Target, RNA polymerase sigma factor 70 region 4 type 2 domain-containing protein from Actinomycetota: MDRAELTESVEFERFLATAEPRLRTALTAAYGPIDGRAAAVDALSWAWENWSRLSEMSNPIGYLFRVGQTSARRQHAKAFPLDVDLRVAADIRPWLDLDLARSLGELSEQQRLVVLLVHAFGWTVRETAEALELAPSTVQTHAERAIARLRQSLEGCDAHDR

Starting minibinder, 82 residues: MEEEKIKELRKDLEEIQDKFYEVVKEGDEDFEEEIEKLYEEAEKVYKKYPNMKSLFVRIILFTYNAAFVLTAVYYIKEKRKK

A model of the two together, with the target as the first chain:
Amino acid sequence: MDRAELTESVEFERFLATAEPRLRTALTAAYGPIDGRAAAVDALSWAWENWSRLSEMSNPIGYLFRVGQTSARRQHAKAFPLDVDLRVAADIRPWLDLDLARSLGELSEQQRLVVLLVHAFGWTVRETAEALELAPSTVQTHAERAIARLRQSLEGCDAHDR
Amino acid sequence: MEEEKIKELRKDLEEIQDKFYEVVKEGDEDFEEEIEKLYEEAEKVYKKYPNMKSLFVRIILFTYNAAFVLTAVYYIKEKRKK
């Protein structure tokens, strides 16, 4: 192994240390504990095999989310499953925010993913744009429309709280 | 600063989520009791951030809690199938 390969290995390990928890958290939340975690492993395996290409990208974590999303979709995973299992979970944990869950379920899948990445996990607009194959201006519009719709939906539920 | 409080909130929730995944991954017979302790830790995070009326804070708390709860329910169901 020459010095250039050792340098790339150190660079990859440094990238991985910050990228792995962010990618795992986002894909697991988006596609669930089985398909999402498997998708993250697949994306990180791709990153290892393609590090020289990946390291030249402006938004490598967003690209890896896209790789993981492709893997999850091959397993027919649905993004952000806010259906029957969440309602069962709420019976077990009554402090789960069911009004917000219902409101999020009214958003499009793409709007939910934008809310998840940008607002829940703090991804930048550029990282999110790469992840979802959208222009940054489109991510911004989705985030704004999603927040506006959530506020309208929740205002009816929270009128007494203001 | 509100941005600093949100950053701290995410860190606190990530720590709980990491502990949760380790408990679930190990899958020993005390699994359900350790999950209950992690829910108690999550409740302390709720109480630490009393301005929970912000929609952005609600989104953060919901996303981590929903992912945490769904993961726990899934693994509990898988263990009880045996």

All structures and binding outcomes here came from computation, not from experiments.

## Trial 1: position 71

The binder mutation p.Thr71Asn was expected to leave affinity essentially unchanged. Thr71, on helix 3, had rested against target Pro33, whereas asparagine only grazed target Thr28, Pro33 and Arg37, suggesting that this contact contributed little. The starting design remained the template, the best so far on which each trial was built.

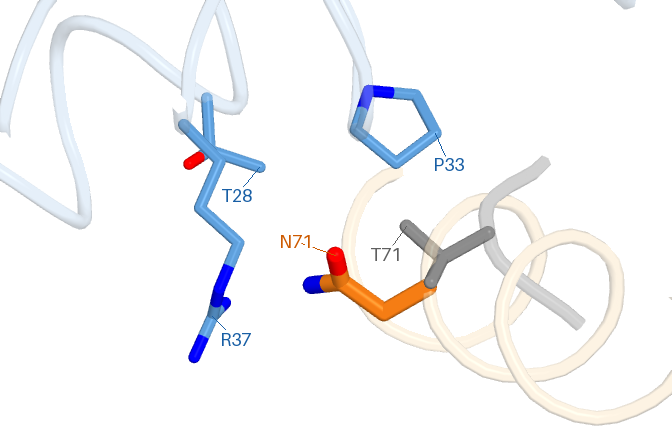
Close-up of p.Thr71Asn near target Thr28, Pro33 and Arg37, with the old side chain gray, the new one orange and target residues blue. Dashes in these pictures mark polar contacts in a single prediction; only those that persist from model to model count as bonds in the text.

## Trial 2: position 58

With p.Arg58Tyr, affinity was expected to fall sharply. Arg58, on helix 3, had formed salt bridges with target Asp97 and Asp158 while lying against Leu154. The mutant could not be placed reliably on the target, plausibly because tyrosine lacks the positive charge that suits this acidic patch. The template kept Arg58.

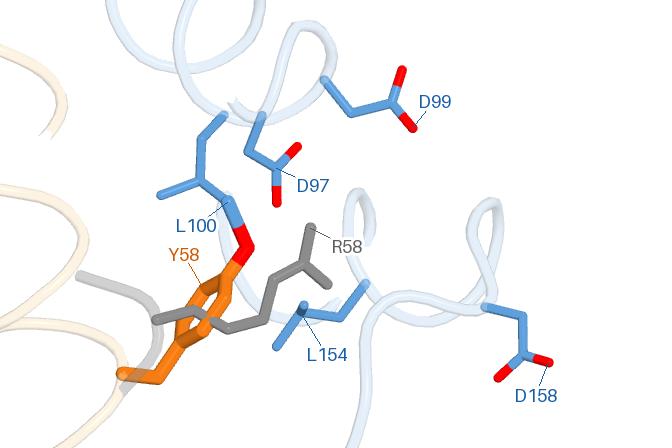
p.Arg58Tyr with target Asp97, Asp99, Leu100, Leu154 and Asp158.

## Trial 3: positions 39 and 65

Together, p.Tyr39Phe and p.Asn65Leu were expected to enhance affinity, and the pair entered the template. On helix 2, Tyr39 had touched target Arg93 and Trp95, and phenylalanine retained Arg93. On helix 3, Leu65 met Trp95 just as asparagine had. Less polar surroundings probably suited the tryptophan ring, although neither mutation could be credited alone.

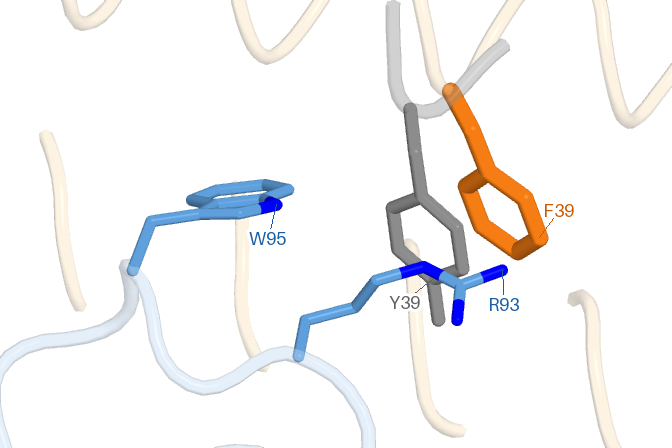
p.Tyr39Phe beside target Arg93 and Trp95.

## Trial 4: position 56

Little change in affinity was expected from p.Phe56Leu. Phe56, on helix 3, had spanned target His119 and Ile147, while leucine reached only His119. Elsewhere, binder Gln17 picked up target Thr25. A smaller hydrophobic side chain apparently sufficed here, but the template stayed as it was.

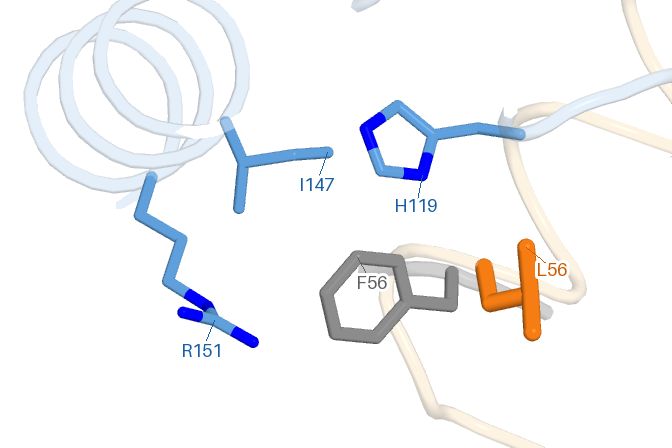
p.Phe56Leu with target His119, Ile147 and Arg151.

## Trial 5: position 55

The mutation p.Leu55Ser was expected to reduce affinity greatly and was discarded. Leu55, on helix 3, had nestled against target Ile147, Leu150 and Arg151, but serine made no lasting contact. The binder shifted, breaking the bridge from its Arg58 to target Asp97 and pulling its Ile59 off target Val115 and Ala120. Leucine thus seemed to anchor this end of the helix.

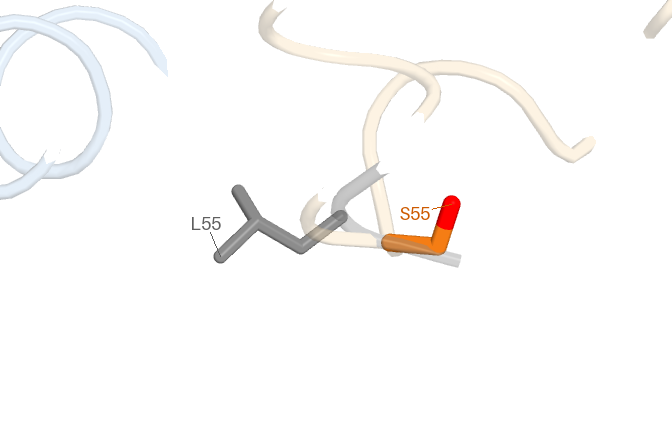
p.Leu55Ser, with the old binder overlaid on the new pose and no target residue near enough to draw.

## Trial 6: positions 60 and 70

Combining p.Ile60His with p.Leu70Lys was expected to reduce affinity severely, so neither was kept. Along helix 3, Ile60 had contacted target Ala120, and Leu70 had covered target Asp85, Leu86 and Ala89. No dependable binding mode emerged for the mutant. Both mutations put polar groups against largely nonpolar surfaces, and either could have been responsible.

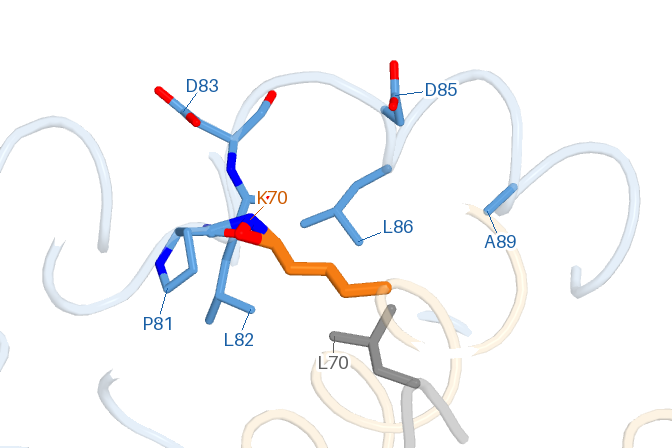
p.Leu70Lys with target Pro81, Leu82, Asp83, Asp85, Leu86 and Ala89.

## Trial 7: positions 36 and 58

For p.Glu36Lys with p.Arg58Gly, a large loss of affinity was expected. Glu36, on helix 2, had paired with target Arg93, whereas the like-charged lysine found no stable partner. Gly58 gave up arginine's contacts with target Asp97 and Leu154 and merely brushed Leu100. Losing the salt bridges probably hurt, and glycine may also have loosened helix 3. The template was retained.

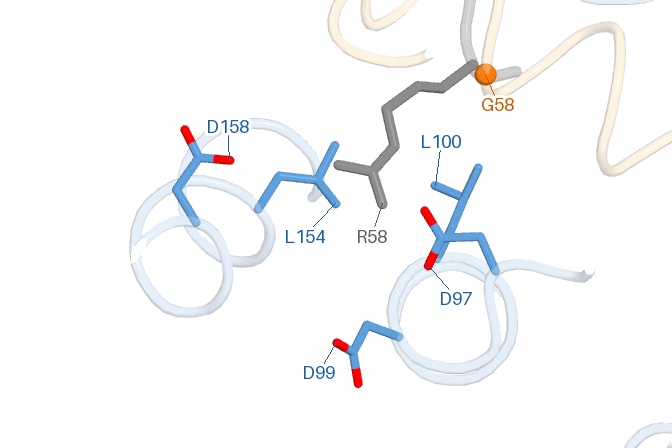
p.Arg58Gly with target Asp97, Asp99, Leu100, Leu154 and Asp158.

## Trial 8: positions 43 and 55

The pair p.Glu43Val and p.Leu55Met was expected to reduce affinity substantially and was dropped. On helix 2, Val43 sat against target Trp95, which glutamate had only skimmed. Met55, however, lost leucine's hold on target Ile147, Leu150 and Arg151, and the binder moved. The resemblance to the serine mutant suggested that position 55 needed leucine's shape as well as hydrophobicity, though Val43 might have contributed.

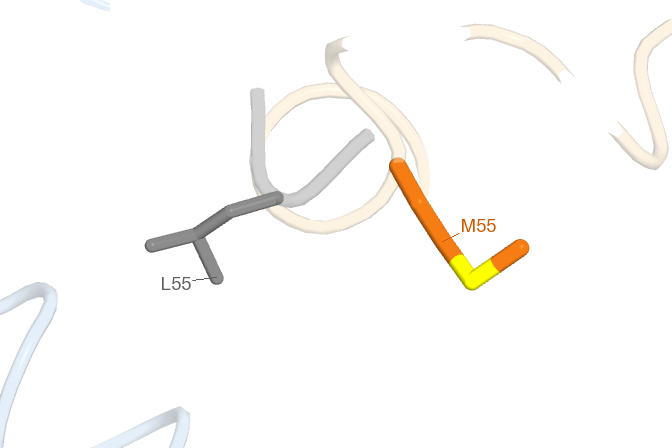
p.Leu55Met, with the old binder superimposed on the new pose and no target residue within drawing range.

## Trial 9: position 60

On its own, p.Ile60Val was expected to enhance affinity, and it joined the template. Valine touched target Ala120 as isoleucine had, while binder Val69 gained contact with target Trp95. The local contacts did not explain the improvement. Perhaps a smaller, still nonpolar side chain let helix 3 settle more comfortably.

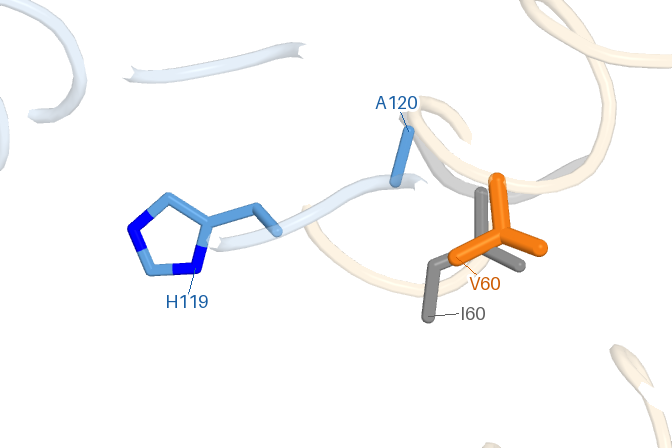
p.Ile60Val next to target His119 and Ala120.

## Trial 10: positions 10 and 36

A steep drop in affinity was expected when p.Arg10Glu accompanied p.Glu36Arg. Arg10, on helix 1, had hydrogen-bonded to the backbone of target His119 and Ala120 and leaned on Phe121, while Glu36 had bridged to target Arg93. The mutant's position on the target was uncertain. Glutamate cannot donate those hydrogen bonds, and Arg36 would face another arginine, so both reversals were plausible causes. Neither was carried forward.

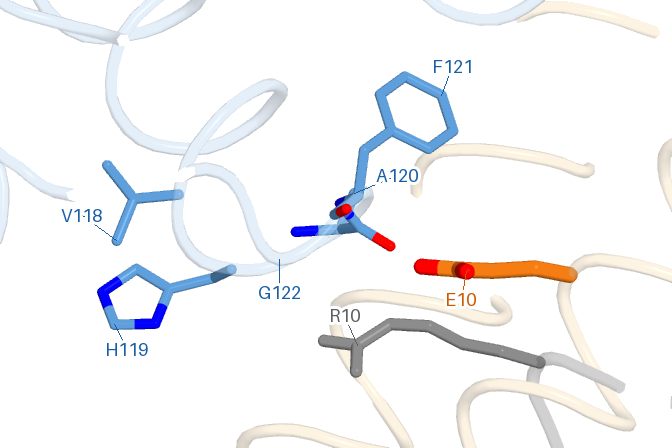
p.Arg10Glu with target Val118, His119, Ala120, Phe121 and Gly122.

## Trial 11: positions 39 and 63

Introducing p.Phe39Leu and p.Thr63Ile was expected to reduce affinity markedly, leaving the template unchanged. Leu39 scarcely reached target Arg93 and Trp95, both contacted by phenylalanine in the template. On helix 3, Ile63 kept threonine's contact with target Leu116 but traded Ala120 and Phe121 for Pro81 and Leu104. The binder shifted, and its Arg10 lost the hydrogen bond to target His119. Extra bulk at 63, the missing ring at 39, or both may have unseated it.

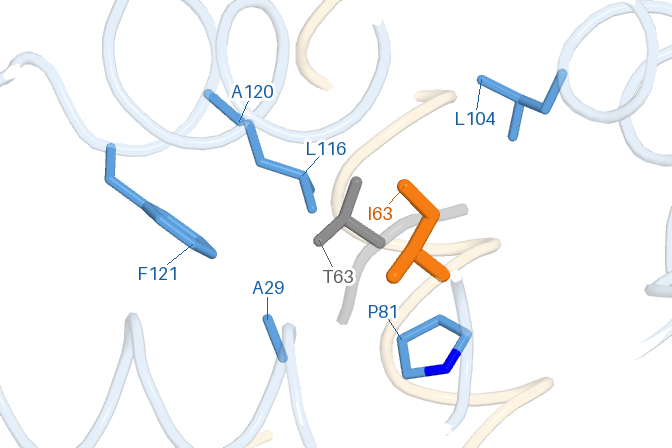
p.Thr63Ile among target Ala29, Pro81, Leu104, Leu116, Ala120 and Phe121.

## Trial 12: position 21

Affinity was expected to hold roughly steady with p.Tyr21Phe. Tyr21, on helix 1, had lain against target Arg24, and phenylalanine kept that contact while adding Thr28. The hydroxyl appeared dispensable, but removing it offered no clear advantage, so the template kept tyrosine.

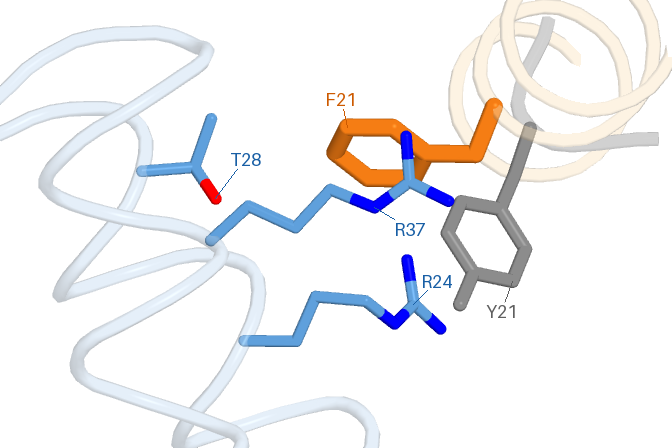
p.Tyr21Phe near target Arg24, Thr28 and Arg37.

## Trial 13: position 55

The substitution p.Leu55Phe was expected to reduce affinity, though less than the earlier variants altered here, and was not adopted. Phenylalanine preserved leucine's contacts with target Ile147, Leu150 and Arg151 and added Leu154, but binder Ile59 lost target His119. The ring may have fitted awkwardly, consistent with a site that preferred leucine's size and branching.

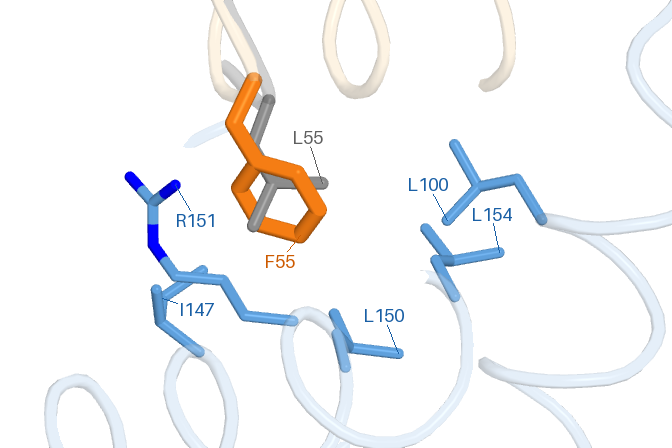
p.Leu55Phe with target Leu100, Ile147, Leu150, Arg151 and Leu154.

## Trial 14: positions 25 and 67

Made together, p.Lys25Glu and p.Ala67Leu were expected to enhance affinity, and both passed into the template. Neither original residue had touched the target consistently. Glu25, on helix 1, now formed a salt bridge with target Arg37, and Leu67, on helix 3, reached target Thr28, Ala29 and Phe121. Complementary charge and added hydrophobic packing could each have helped, but their shares were not separated.

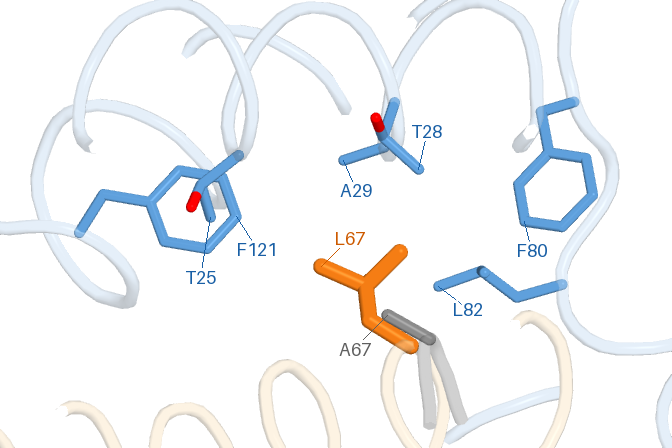
p.Ala67Leu with target Thr25, Thr28, Ala29, Phe80, Leu82 and Phe121.

## Trial 15: positions 10 and 66

The combination of p.Arg10Val and p.Ala66Leu was expected to reduce affinity strongly and was set aside. Val10 hardly touched target Ala120 and could not replace arginine's hydrogen bonds to the target backbone. On helix 3, Leu66 contacted target Leu86 as alanine had, but binder Phe62 lost that same partner. Missing hydrogen bonds, crowding around Leu86, or both could explain the result.

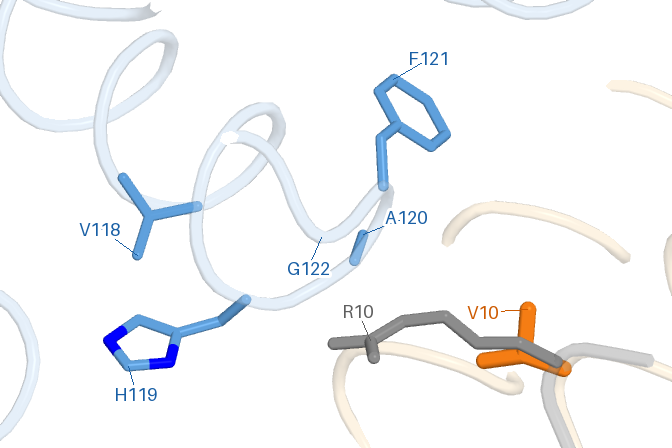
p.Arg10Val with target Val118, His119, Ala120, Phe121 and Gly122.

## The resulting design and the target's preferences

The best design came from trial 14 and carried p.Lys25Glu, p.Tyr39Phe, p.Ile60Val, p.Asn65Leu and p.Ala67Leu. Its interface was modelled confidently, and it was expected to bind far more tightly than the starting design.

Final sequence: MEEEKIKELRKDLEEIQDKFYEVVEEGDEDFEEEIEKLFEEAEKVYKKYPNMKSLFVRIVLFTYLALFVLTAVYYIKEKRKK

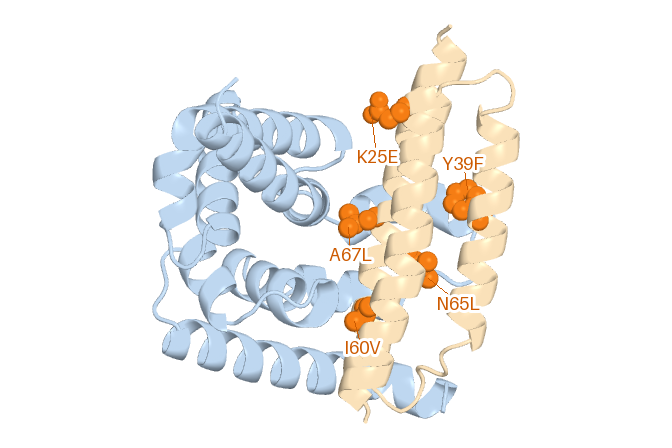
The final complex, with the target pale blue, the binder pale orange and side chains that differ from the start as orange spheres.

The predictions favored a closely fitted, mostly hydrophobic helix 3. Binder Leu55 suited the target's Ile147 patch, Val60 suited Ala120, and Thr63 and Leu67 lay against Phe121. Binder Ile59 and Phe62, never varied, covered the target surfaces around Val115 and Leu100, while Leu70 rested on Leu86. Target Trp95 was well served by the rings of binder Phe39 and Tyr46 and by aliphatic Leu65 and Val69.

Around this core, the models favored specific polar partners: binder Arg58 for target Asp97, Glu36 for target Arg93, Glu25 for target Arg37, and Arg10 for the target backbone at His119 and Ala120. Binder positions 21, 56 and 71 tolerated the conservative changes tried.

The clearest things to avoid were replacing Leu55, even with another hydrophobic residue, and losing Arg58. The predictions also disfavored removing Arg10, reversing the charge at 36, polar residues at 60 or 70, leucine at 39, and more bulk at 63 or 66, although that evidence came only from paired mutations.